The starting design was a 63-residue minibinder modelled against a VapC family toxin from a type II toxin-antitoxin system of an unclassified Rhizobium. All structures and effects described here were computed, not measured.

Target: MNYLVDTNVLIWMSMQSSRLSEEITGILESPDNTIWFSAISILEVAIKQSLKKADFNVDPSRLRVALIAEGYHELPVTGAHAVRVLDLPLIHRDPFDRLLVAQALCEDLIVMTADHAIADYPVQNLRV

Starting design: SAEEVYEELKELAFEIFLKMLKEVREEAPNGNPEETEKKRQEYFQMFVKMLLMAVEIYRKMAQ

A model of the two together, with the target as the first chain:
């Protein structure tokens, strides 16, 4: 199975958070699954670090390197991904979420997310 | 507040980005596919730059 993790799940993975159930951890660690993270999520982390000052201490460059070293795959943002946003329902959503959904639709990925709002899009998703 | 200004600028940047993508899509049937993709990537990079400008405005207001 091919999963695309959202930014919050990505952060939880990096922190080995107990918010990730044993079932989800099993999916993330299984060699039968390919786990993707988006370049847009790395950008979101960089922006959150810039906005939250001392309370948010995640280095986006180190996060990216660590994820790749753990065998996770980075999904770059292409023009095709970007234009696919135009076909999404007009729901008030964060731009990062909308871009992530568009990427998942283009690449036939299952979005792994803690966010109820993602489920309102016509995208395959797994709630964490 | 600085946070409200940032959120408004983020939404505006995204709306501008979507408008630019819509214009490229309307022109795509008559255009070179390679040039169409290059324009899409350029507009995405412009969106990122607008977000970073919004972050800088936030920082100046929060000082």
């Amino acid at each position: 199975m091919n999963y695309l993790v959202d930014t919050n799940v990505l952060i939880w993975m990096s922190m080995q958070s107990s918010r990730l159930s044993e079932e989800i951890t099993g999916i993330l660690e299984s060699p039968d699954n390919t786990i993707w993270f988006s370049a847009i999520s790395i950008l979101e982390v960089a922006i959150k670090q810039s906005l939250k000052k001392a309370d948010f201490n995640v280095d986006p460059s180190r996060l990216r390197v660590a994820l790749i070293a753990e065998g996770y795959h980075e999904l770059p943002v292409t023009g095709a991904h970007a234009v696919r946003v135009l076909d999404l329902p007009l729901i008030h959503r964060d731009p990062f979420d909308r871009l992530l959904v568009a990427q998942a639709l283009c690449e036939d990925l299952i979005v792994m997310t803690a966010d109820h709002a993602i489920a309102d899009y016509p995208v395959q998703n797994l709630r964490v | 507040s600085a946070e409200e200004v940032y959120e408004e600028l983020k939404e505006l940047a995204f709306e501008i980005f979507l408008k630019m993508l819509k214009e490229v899509r309307e022109e795509a049937p008559n255009g070179n596919p390679e040039e169409t993709e290059k324009k899409r990537q350029e507009y995405f990079q412009m969106f990122v730059k607008m977000l970073l400008m919004a972050v800088e405005i936030y920082r100046k207001m929060a000082q």

Two binder helices lay across a mostly helical site. On the first, L18 and L21 met the target's L86, while K10 and R25 formed salt bridges with its D94 and D87. The second ran from the target's G79 past its I40, L43 and I47 to its L51. Each round was compared with the template, the best design up to that point.

Round 1 tried F44I, replacing a ring on the second helix that rested against the target's I40 and V77. The variant was predicted to bind about as strongly, and the template stayed. I44 touched the target's A82 instead, and binder E37 stopped leaning on target G79. A smaller hydrophobic group apparently sufficed.

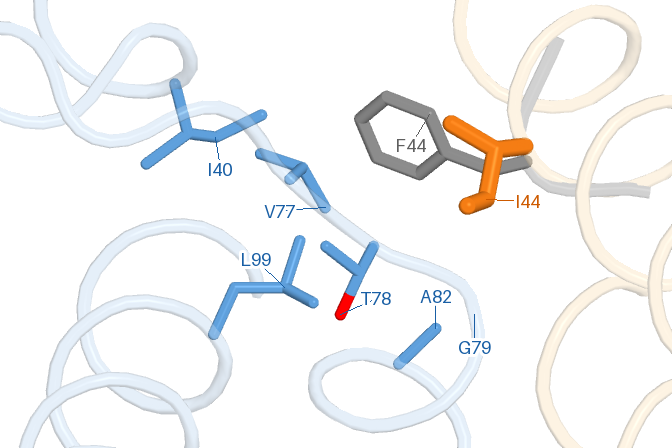
F44I is shown near the target's I40, V77 and A82, with the old side chain gray, the new one orange and target residues blue. These views use one predicted model apiece and draw its polar contacts as dashes; the text follows the consensus of the predictions, so the two can differ.

Round 2 replaced the same ring with aspartate, F44D. The predicted outcome was a large loss of binding, with no reliable placement of the binder. Unlike isoleucine, a carboxylate would probably pay heavily for shedding water among these nonpolar residues.

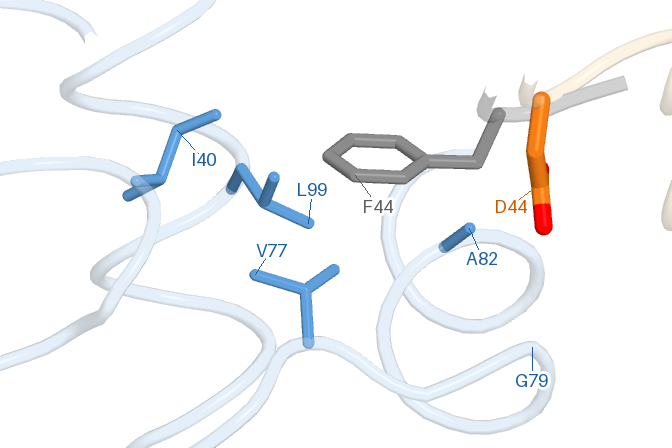
F44D is shown with the target's I40, V77 and L99.

In round 3, E37Q changed a glutamate that lay against the target's G79 and hydrogen-bonded to its backbone. The modelled binder held on far more loosely, and its position became uncertain. Glutamine is similar in size, so the charge may have mattered in this template.

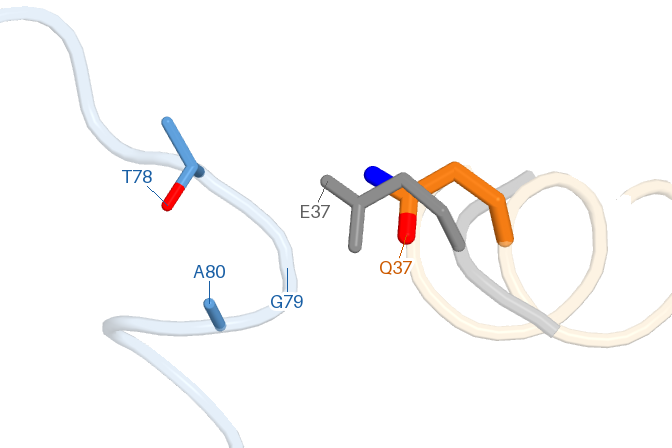
E37Q is shown beside the target's T78, G79 and A80.

Round 4 tested E37I at that same G79 contact. Against the template, it lost heavily on predicted affinity and had no dependable docking. Isoleucine cannot hydrogen-bond through its side chain, which may have contributed.

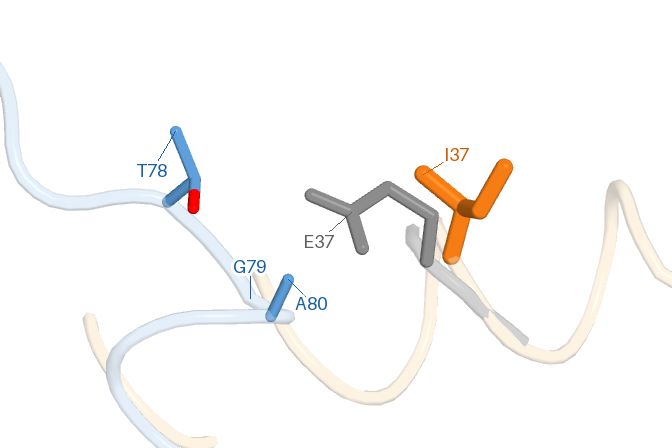
E37I is shown beside the target's T78, G79 and A80.

Round 5 combined R25S+R40K. R25 had touched the target's L86 and paired with its D87, while R40 had covered its G79 and V83. The variant was expected to bind far less strongly, and no clear arrangement emerged. Serine would forfeit the salt bridge, but the two changes could not be separated.

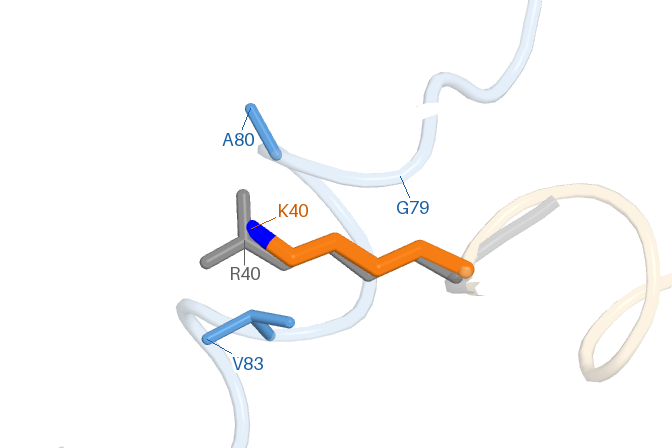
R40K is shown with the target's G79, A80 and V83.

Round 6 made V55S, where valine had nestled against the target's I47 and L51. The computed result was a steep loss of binding, leaving the complex ill-defined. A small polar serine probably covered these hydrophobic side chains poorly.

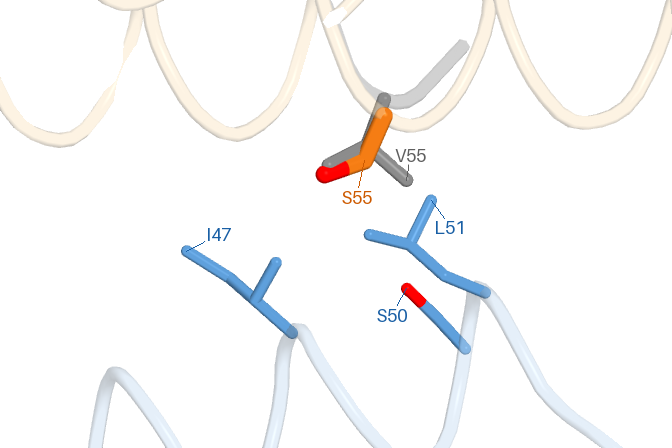
V55S is shown with the target's I47, S50 and L51.

Round 7 moved to the first helix with F14M, removing a ring that lay on the target's P95 and R98. The binder was predicted to bind much more loosely, without a trustworthy position. Methionine is also hydrophobic, so its shape or flexibility may have been the difficulty.

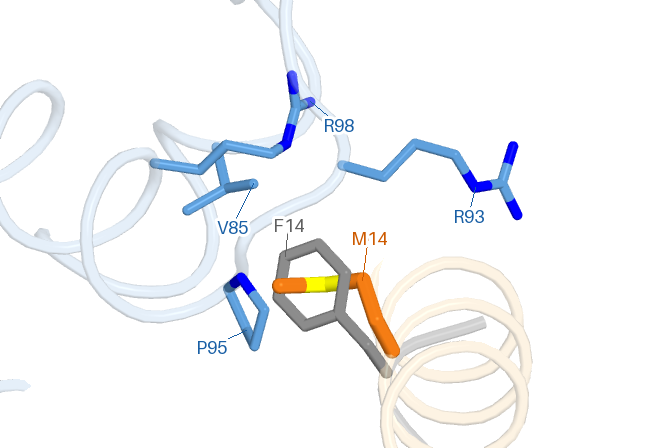
F14M is shown among the target's V85, R93, P95 and R98.

Round 8 introduced L51Y+V55H. The binder's L51 had touched the target's I47 and F96, and V55 the target's I47 and L51. The pair fell far behind on predicted affinity and could not be placed with confidence. Two larger, partly polar rings may have crowded this patch, though either could have been responsible.

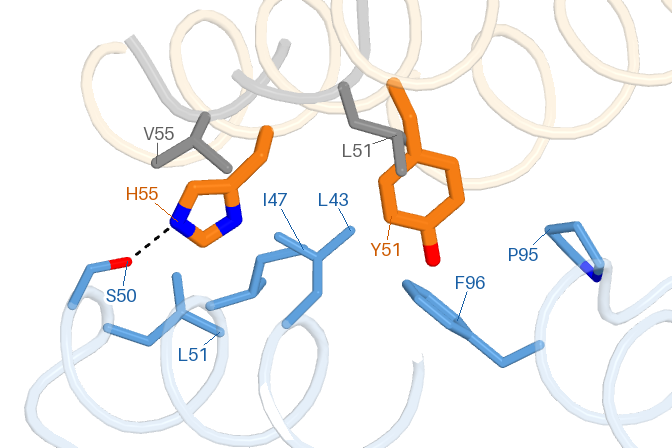
L51Y and V55H are shown near the target's I47, L51 and F96.

Round 9 tried Q41K, at a glutamine that only grazed the target's G79. Modelled binding was far weaker, and the binder's placement was unresolved. So faint an original contact did not explain the result.

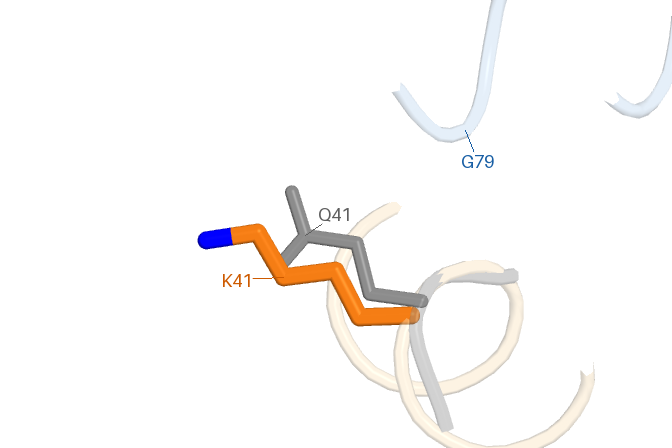
Q41K, laid onto the earlier design's pose, is shown with the target's G79.

Round 10 paired F47Y+L51V. F47 had brushed the target's P95 and L99, while binder L51 sat firmly on the target's I47 and F96. The predicted outcome was a loss of binding, so the starting design remained the template. Y47 lightly touched the target's P95, F96 and L99, and V51 scarcely reached its I47 and F96. The shorter side chain plausibly loosened the fit, although the added hydroxyl could also have cost something.

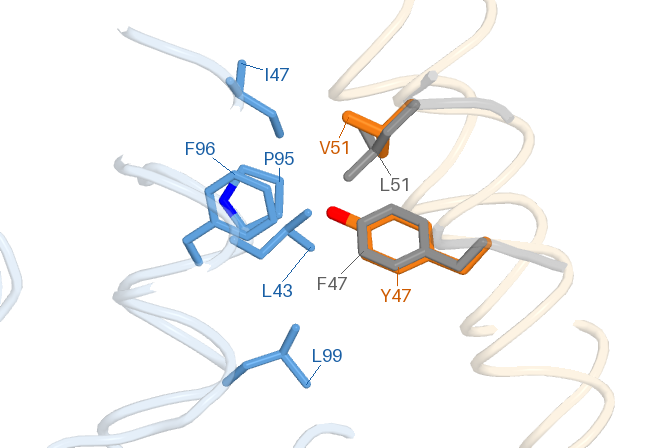
F47Y and L51V are shown with the target's I47, P95, F96 and L99.

Round 11 made T36L+Y58F. T36 had no consistent target contact, whereas Y58 lay against the target's L51 and hydrogen-bonded to its backbone. The binder was predicted to bind more tightly, and this variant became the template. F58 kept the nonpolar contact without the hydrogen bond, L36 had no lasting partner, and binder E37 no longer rested on target G79. These contacts did not explain the gain, and neither change could be credited alone.

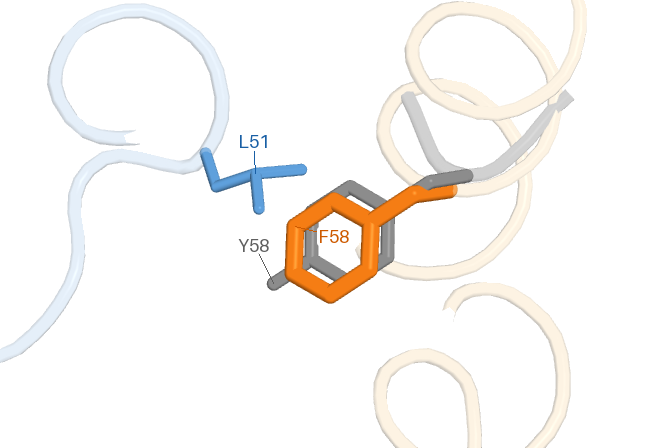
Y58F is shown beside the target's L51.

Round 12 tested R40A, trimming the arginine that covered the target's G79 and V83. It won by a wide margin on predicted affinity and was carried forward. A40 sat against the target's G79 and A82, L36 now reached its V83, and E37 lay on its G79 and A80. Binder L21 lost target A82, and E37 lost its backbone hydrogen bond.

Alanine probably let the helix settle closer to a surface made of small residues. Since arginine was dispensable here, the loss in round 5 may have come from R25S, or from lysine being both bulky and a poor substitute.

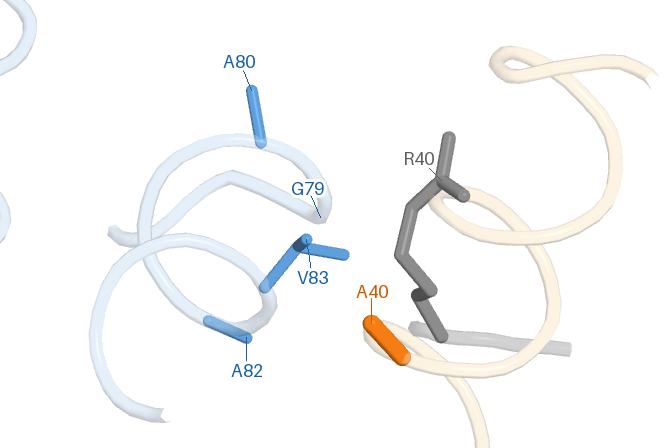
R40A is shown with the target's G79, A80, A82 and V83.

Round 13 made P33R, at a second-helix proline with no regular target contact. The variant was expected to bind about as strongly, and it was not kept. Arginine found no steady partner either, which likely explained the indifference, though binder L21 slipped off target V83.

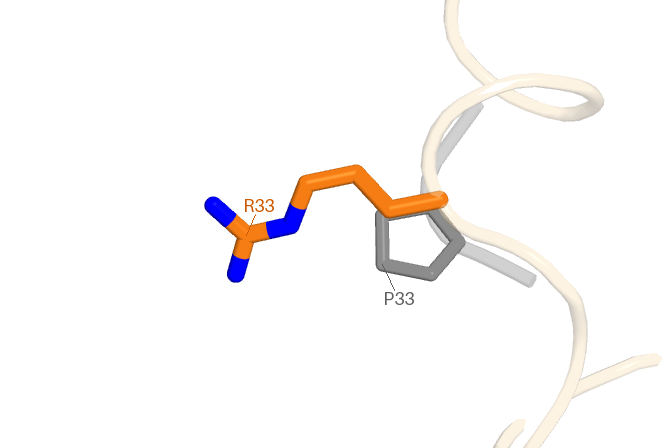
P33R is shown with no target residue near enough to be drawn.

Round 14 tried E37M+Q41F. In this template, E37 lay on the target's G79 and A80, and Q41 hydrogen-bonded to the G79 backbone. The computed outcome was no real change in binding, and the template stood. M37 kept both contacts and F41 met the target's V77 and T78, while binder F14 and L21 lost target V85 and V83, respectively. New packing may have offset those losses and the missing hydrogen bond. With its own backbone bond already gone, E37 perhaps mattered less than in rounds 3 and 4.

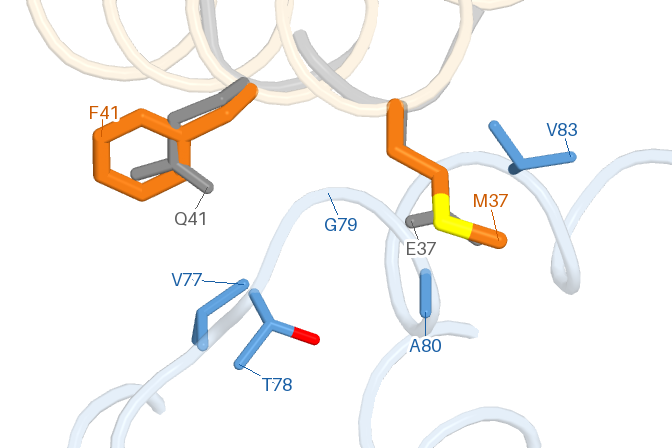
E37M and Q41F are shown with the target's V77, T78, G79 and A80.

Round 15 made F14L, where the ring now touched the target's V85, P95, R98 and L99. The modelled binder bound much as before, and F14 was retained. Leucine kept the target's P95 and R98 and traded the other two for its R93, while binder L21 lost target V83. Leucine may have fitted better than methionine had, or this template may simply have been more forgiving.

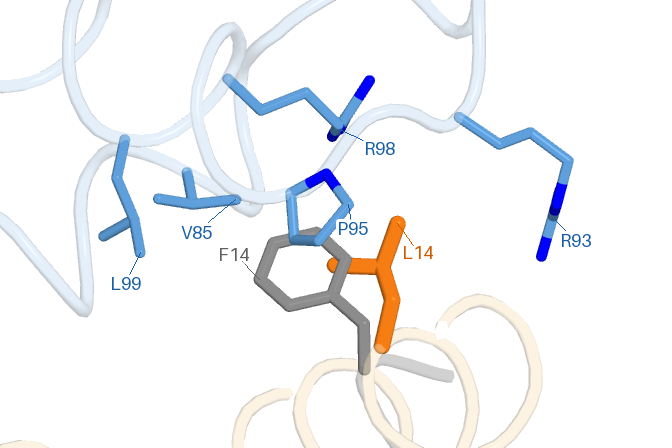
F14L is shown among the target's V85, R93, P95, R98 and L99.

Round 16 combined L36F+V48P. L36 had touched the target's V83, and V48 its L43. The pair lost on predicted affinity and was set aside. Both contacts persisted, and F36 added the target's L86. The first helix gained contacts, including a salt bridge from E15 to target R98, but binder L21, F44 and F58 lost the target's V83, I40 and L51, respectively. Proline may have distorted the second helix, although the phenylalanine could not be cleared.

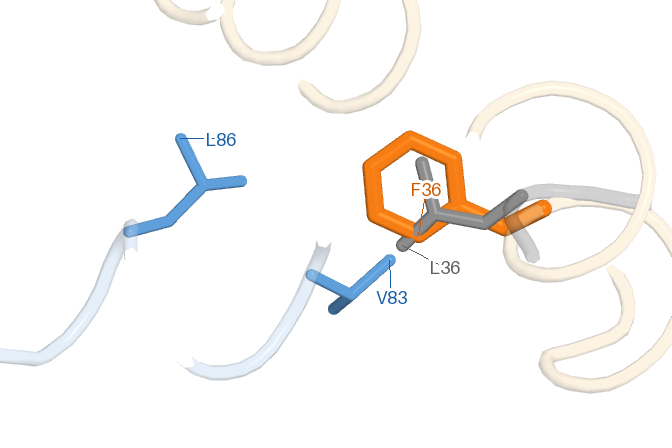
L36F is shown with the target's V83 and L86.

The best design was therefore that of round 12, carrying T36L+R40A+Y58F. It had a confidently modelled interface and was predicted to bind far more strongly than the start.

Final design: SAEEVYEELKELAFEIFLKMLKEVREEAPNGNPEELEKKAQEYFQMFVKMLLMAVEIFRKMAQ

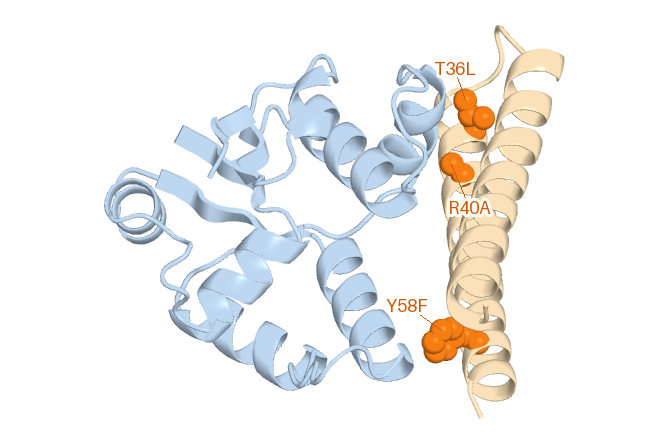
The final complex is shown with the target pale blue, the binder pale orange and the side chains that differ from the start as orange spheres.

For this target, the predictions favored a hydrophobic face along the second helix: F44 or isoleucine near the target's I40, V77 and A82, V48 on its L43, binder L51 on its I47 and F96, and V55 on its I47. The clearest gain came from a small side chain at binder position 40, facing the target's G79 and A82. L36 and F58, favored as a pair, covered the target's V83 and L51.

On the first helix, the predictions favored phenylalanine or leucine at position 14 against the target's P95 and R98. The best model also had L18 and L21 on target L86, and salt bridges from binder E3, K10, E15 and R25 to target K53, D94, R93 and D87, though none of these was tested alone.

The predictions argued against aspartate at binder position 44, serine at 55 and, in the starting design, F14M, E37Q, E37I and Q41K. Combinations that resized L51, removed R25 or put proline inside the second helix were also disfavored.